Designing a minibinder against a Streptomyces nuclease-related domain

The target is a nuclease-related domain-containing protein from an unclassified Streptomyces.

Target sequence, possibly one domain of the protein: HAFAVAHRDGERRTAALLSPLRREGWAILHDRALPGTRANVDHLAIGPGGAVALVDSKRWSARWRLRVVNGRLLHGSHDVTDRLNGTRYETAAVAELLRTPVVPLVVVHGAPVDGGELVADGVRIVPADRAASVLRSLDRTGPSSSSTHLAARANRLLPPYRKGASR

Starting binder sequence: MTRREYRRLLREARRLYKRYERRSRRNPRLRRTAEYFRSMYRKFKNQKDINRDIIYILQAHVSISKILLR

Modelled complex:
């Protein structure tokens, strides 16, 4: 399935790009089940400073840029804002579950991101190769808290996604 | 402009947590969630350094709060 293959490839590439953060004290949780739903969380990143980000990979054709006009995410002239809805709902569920702010971060494979970063519908949208630097910045600047208990709680409450139970 | 946008978002976050607190008075199962919203508002209100990253975090919180209040 072309869409399923492209998604897994983007997810694996994103995981590789986030890998250096582990040496910096980040907890990076991959492919976690979201209890009570059929959804999964591609990546949850928890920084040593207490920042929490839900990271989703999206791919758009490199032939057109992504930009934001009047609050709408455009790929070329096509409105793709609804592609952010899953990320937003998953982030809300994780924030509720963990009782902490969670930043939704969409990392883009393919299309150039106009200006290097965008925000639409409360979702930060960046090129995939900027993901680690954005996460580092978030960890330095957000409301601060201890991350040790949070990472343990996240690992407990978001179990690994079970193949065959849901997609 | 940065502080102006942050104050606007903070006012919105305040309105949202107060709406959730009102719902929690009629439904005790929402009490923990209401405490979460109040706690988050307090953290954002007390934030000393306002930059683009904290504005983005608050924007996300406001957007997510609206989803949870549906």
């Amino acid at each position: 399935h072309a869409f399923a293959v492209a998604h897994r490839d983007g997810e694996r590439r994103t995981a590789a790009l986030l890998s250096p953060l582990r040496r910096e004290g980040w907890a990076i949780l991959h492919d976690r089940a979201l209890p009570g739903t059929r959804a999964n969380v591609d990546h949850l990143a928890i920084g040593p400073g207490g920042a929490v980000a839900l990271v989703d990979s999206k791919r758009w054709s490199a032939r057109w840029r992504l930009r934001v006009v009047n609050g709408r995410l455009l790929h070329g002239s096509h409105d793709v804002t609804d592609r952010l809805n899953g990320t937003r709902y998953e982030t809300a569920a994780v924030a509720e579950l963990l009782r902490t702010p969670v930043v939704p971060l969409v990392v883009v494979h393919g299309a150039p991101v106009d200006g290097g970063e965008l925000v639409a519908d409360g979702v930060r949208i960046v090129p995939a190769d900027r993901a680690a630097s954005v996460l580092r910045s978030l960890d330095r600047t957000g409301p601060s808290s201890s991350s040790t208990h949070l990472a343990a709680r996240a690992n407990r409450l978001l179990p690994p996604y079970r193949k065959g139970a849901s997609r | 402009m940065t502080r102006r946008e942050y104050r606007r978002l903070l006012r919105e976050a305040r309105r949202l947590y107060k709406r959730y607190e009102r719902r929690s008075r009629r439904n005790p199962r929402l009490r923990r969630t209401a405490e979460y919203f109040r706690s988050m508002y307090r953290k954002f209100k007390n934030q000393k350094d306002i930059n683009r990253d904290i504005i983005y975090i608050l924007q996300a919180h406001v957007s997510i709060s609206k989803i949870l209040l549906r």

Every structure and every verdict on binding here is computed rather than measured.

1. Problem: The parent, meaning the best design so far, is initially the starting binder. What follows from R32G in its second helix and Y56F in its third? Solution: The design is about as likely to bind, by the model, and the parent stays. Binder position 32 only grazes target R99, with or without a side chain. F56 rests against target V119 and R124 just as the tyrosine does, which suggests that the ring can serve here without its hydroxyl.

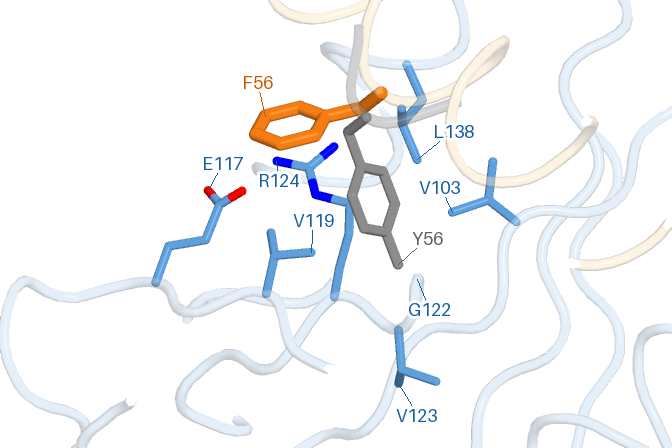
Y56F beside target V119 and R124, with the old side chain in gray, the new one in orange and target residues in blue. Throughout, dashed lines are the polar contacts of just the one model drawn; a bond that most other predictions lack is treated as absent in the text.

2. Problem: How does the binder respond to I57V, in the third helix? Solution: It is expected to be a weaker binder, so the change is dropped. The parent's I57 lies against target L138, whereas the valine design cannot be placed reliably on the target. Valine is shorter by a carbon, and the lost reach may loosen this hydrophobic contact.

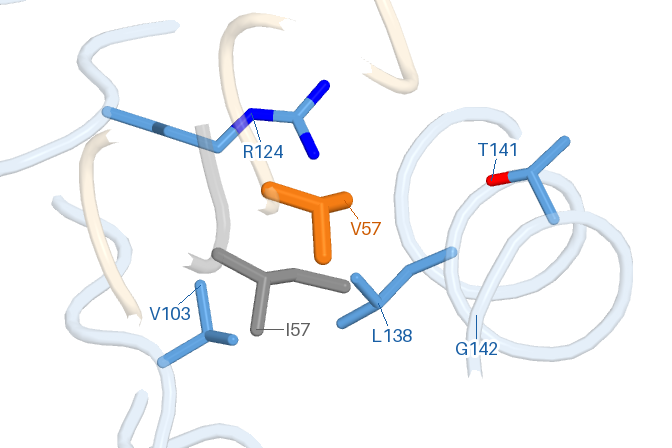
I57V with target V103, L138 and T141.

3. Problem: Q47I puts a hydrophobic side chain in the loop before the binder's third helix. Does it matter? Solution: Predicted binding is essentially unchanged, and Q47 remains. The glutamine brushes target T141, while the isoleucine settles against target P143. Binder R32 also comes close to the similarly positive target R99, so repulsion may offset the new packing.

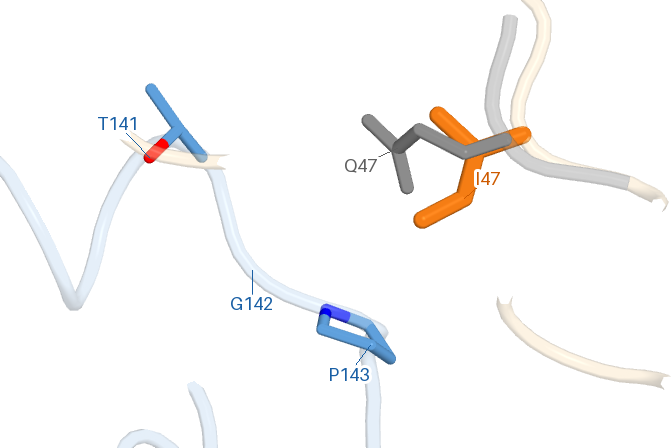
Q47I near target T141, G142 and P143.

4. Problem: What is the effect of R32N with T33I, neighbours in the second helix? Solution: By the model, this design is less likely to bind, and it is set aside. In the parent, R32 has only a glancing contact with target R99, but T33 forms a hydrogen bond to it. The new design has no dependable bound structure. Isoleucine lacks threonine's hydroxyl, a plausible cost, although the two changes cannot be judged separately.

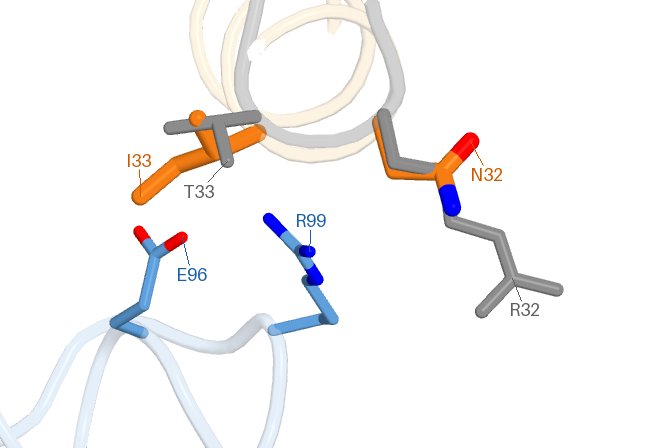
R32N and T33I laid onto the parent's pose, beside target E96 and R99.

5. Problem: K43F in the second helix and A60Y in the third each add an aromatic ring. How does the design fare? Solution: A weaker binder is expected, and neither change is kept. The parent's K43 touches target P143, and its small A60 sits against target P104. The model finds no convincing placement for the new design. Tyrosine may be too large for the alanine's space, but the phenylalanine could also be responsible.

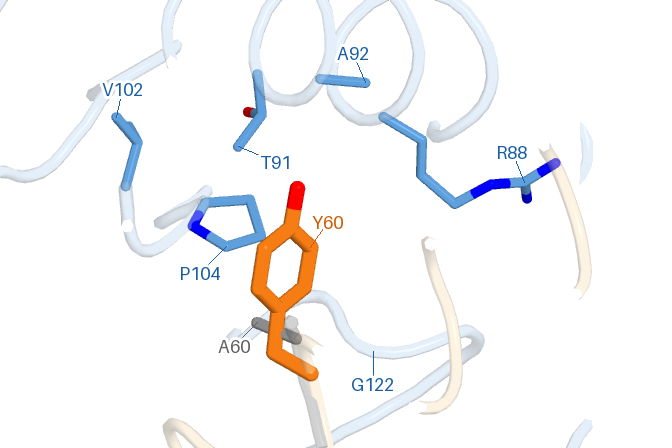
A60Y among target V102, P104 and G122.

6. Problem: What happens when R70Q removes a positive charge from the binder's tail? Solution: The modelled likelihood of binding holds about level, so the parent stands. R70 has no consistent partner on the target, and Q70 only skims target Y89. This position appears too peripheral for the change to count.

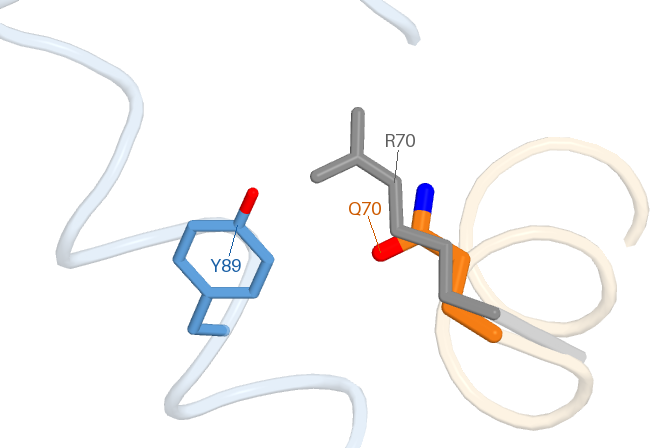
R70Q and target Y89.

7. Problem: D53R and Y56R place two arginines on the third helix. What results? Solution: The design is less likely to bind, by the model, and is discarded. The parent's D53 forms a salt bridge with target R124, hydrogen-bonds to target S137 and touches target T141, while its Y56 covers target V119 and R124. Where the new design would sit is uncertain. Both arginines would probably face the positive target R124, making repulsion a reasonable explanation.

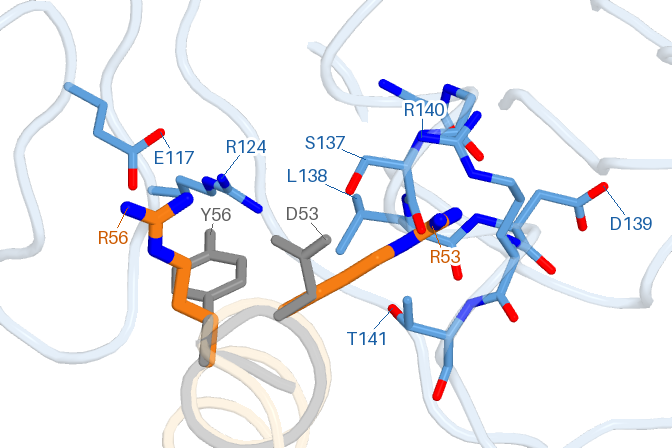
D53R and Y56R laid onto the parent's pose, with target E117, R124, S137 and T141.

8. Problem: How does Q47E in the loop, combined with D53K in the third helix, compare with the parent? Solution: It is expected to be a weaker binder and goes no further. No trustworthy pose emerges, so the old contacts must guide the reasoning. Binder Q47 hardly meets target T141, whereas D53 pairs with target R124. Lysine, like arginine, reverses that aspartate's charge, which points to a preference for an acid at position 53, though neither design isolates it.

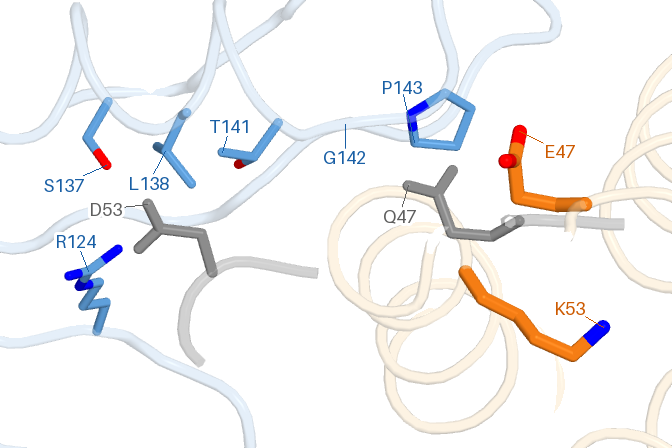
Q47E and D53K laid onto the parent's pose, near target R124, S137, T141 and P143.

9. Problem: What does S63Y do on its own, further along the third helix? Solution: Binding becomes less likely, by the model, and the serine stays. Binder S63 hydrogen-bonds to the backbone of target D121, while the tyrosine design has no well-defined position on the target. Tyrosine also has a hydroxyl, but its ring probably holds that group too far out and crowds the site.

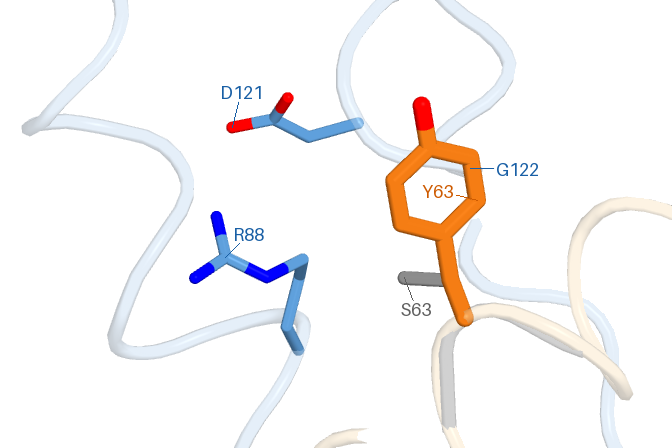
S63Y beside target R88, D121 and G122.

10. Problem: The loop takes Q47L and the third helix takes Y56S. What is the outcome? Solution: The model expects a weaker binder, so the parent is retained. The design cannot be positioned with any certainty. Binder Q47 has little contact with target T141 to lose and tolerates the similar isoleucine. Suspicion therefore falls on S56, which lacks the ring that tyrosine or phenylalanine lays against target V119 and R124.

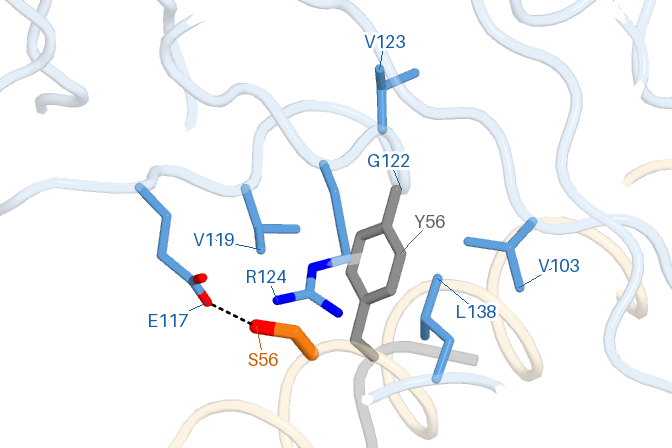
Y56S with target E117, V119 and R124.

11. Problem: I67V shortens a side chain near the end of the third helix. What follows? Solution: The design is more likely to bind, by the model, and becomes the parent. V67 keeps the isoleucine's contacts with target R88, Y89 and A92. Target R88 gains a backbone hydrogen bond from binder S63 and packing from binder I64. Binder Y36 also reaches target A95, while binder K43 leaves target P143. The smaller side chain may let the helix settle more closely.

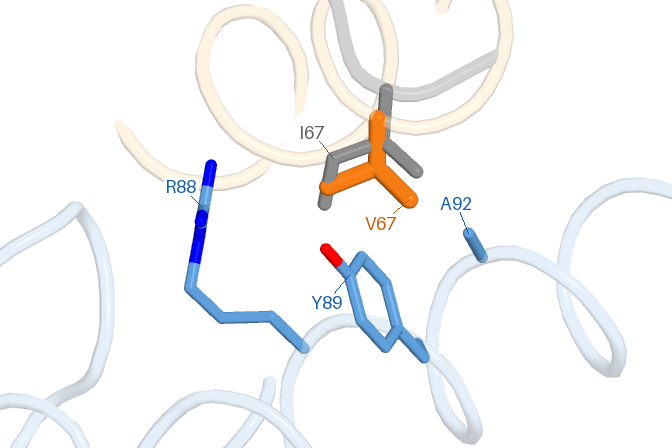
I67V against target R88, Y89 and A92.

12. Problem: With V67 in place, what comes of A60S in the third helix? Solution: The design is expected to bind about as well as the parent, and A60 is kept. Serine preserves the contact with target P104 and adds a hydrogen bond to the backbone of target G122. Binder R32, K43 and L68 pick up target R99, P143 and E96 respectively, while binder Y36 loses target A95. The added contacts bring no clear benefit, perhaps because burying a hydroxyl costs about what they return.

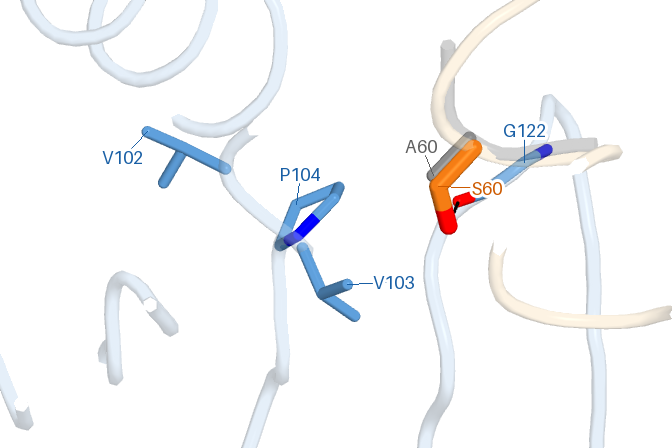
A60S near target P104 and G122.

13. Problem: M40T exchanges a long, flexible side chain in the second helix for a short, polar one. How does it fare? Solution: This is expected to be a much stronger binder, and it becomes the parent. M40 lies against target T100 and P101, whereas T40 only just reaches P101. Elsewhere, binder Y20 gains a hydrogen bond to target E96, and binder R32 and F44 pack against target R99 and P143 respectively. The local contacts do not explain so large a gain, but removing bulk may let the surrounding surfaces fit together.

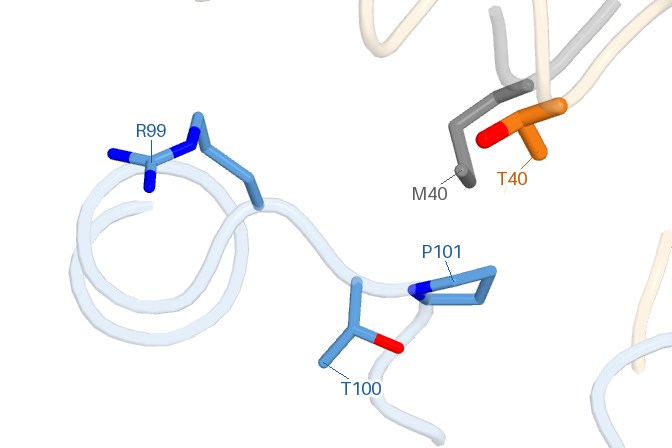
M40T beside target R99, T100 and P101.

14. Problem: The parent now carries T40 and V67. What is the effect of adding Y36I in the second helix and L68I in the third? Solution: By the model, the design is more likely to bind, and both changes are carried forward. I36 still meets target R99 and P101 but gives up the tyrosine's packing and backbone hydrogen bond with target T100. I68 touches target A92 and E96, as the leucine does. Binder I64 gains target P104, and binder Y20 loses its bond to target E96. A closer fit may outweigh the lost hydrogen bonds, though neither change can be credited alone.

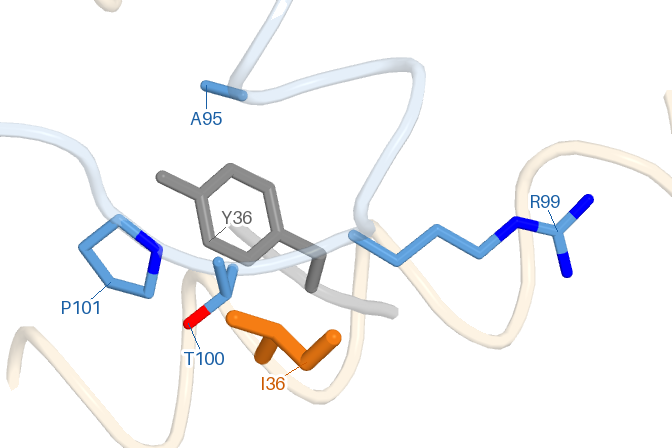
Y36I with target R99, T100 and P101.

15. Problem: What happens when I57Q puts an amide on the third helix? Solution: A weaker binder is expected, so I57 stays. The isoleucine packs against target L138 and T141, while glutamine keeps the first contact and hydrogen-bonds to T141. However, binder D53, A60 and V67 lose their packing with target T141, P104 and Y89 respectively. The new bond apparently fails to repay a looser fit along the helix.

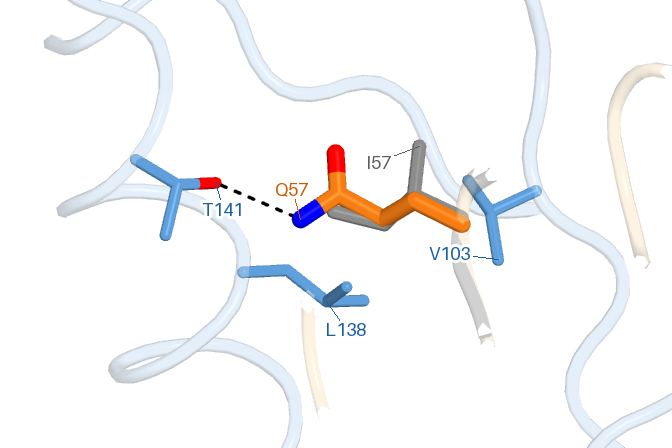
I57Q among target V103, L138 and T141.

16. Problem: Y56W and I68F enlarge two side chains of the third helix. How does this design compare? Solution: It is far less likely to bind, by the model, and both changes are dropped. Binder Y56 hydrogen-bonds to target E117 and packs against it, V119 and R124. Tryptophan keeps the latter two but trades E117 for target V103, V134 and L138. F68 keeps target E96 and exchanges A92 for A95. Binder R52 now approaches the like-charged target R124, while binder T40 and V67 lose target P101 and Y89. Together the larger rings may push the binder out of register.

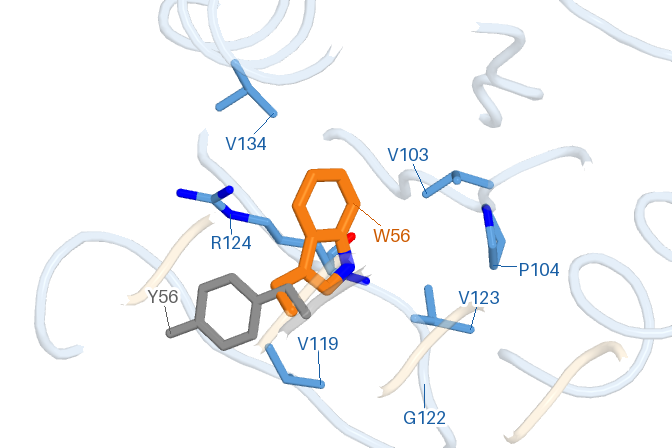
Y56W with target V103, V119, R124 and V134.

The best design overall is design 14, which carries Y36I, M40T, I67V and L68I. Its interface is confidently predicted, and it is expected to be a much stronger binder than the start.

Final binder sequence: MTRREYRRLLREARRLYKRYERRSRRNPRLRRTAEIFRSTYRKFKNQKDINRDIIYILQAHVSISKVILR

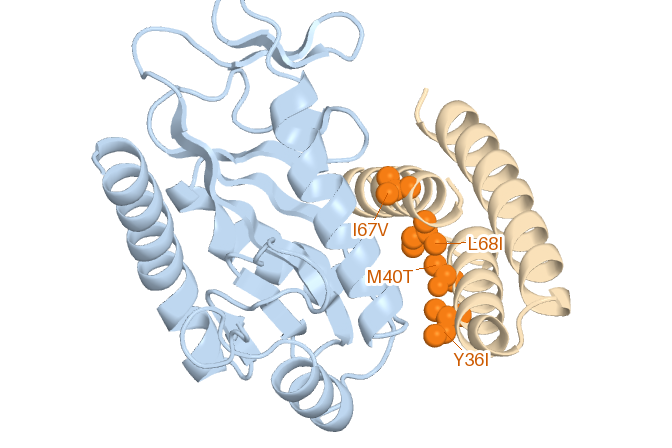
The whole final complex, with the target in pale blue, the binder in pale orange and the side chains that differ from the start as orange spheres.

The predictions favor an interface carried mainly by the binder's third helix. At one end they favor complementary charges, with binder R52 facing target E117 and binder D53 facing target R124. Next come a tyrosine or phenylalanine at 56, over target V119 and R124, and an isoleucine at 57, against target L138. Small side chains suit position 60, beside target P104, and position 63, where serine bonds to target R88 and the D121 backbone. Binder I64, V67 and I68 supply branched hydrophobic packing along the target helix from R88 to E96. On the binder's second helix, the compact I36 and T40 suit the target loop from R99 to P101.

The predictions disfavor valine or glutamine at binder position 57 and tyrosine at 63. Less certainly, since the evidence comes from paired changes, they also argue against a positive charge at 53, arginine, serine or tryptophan at 56, isoleucine at 33, and large rings at 60 or 68.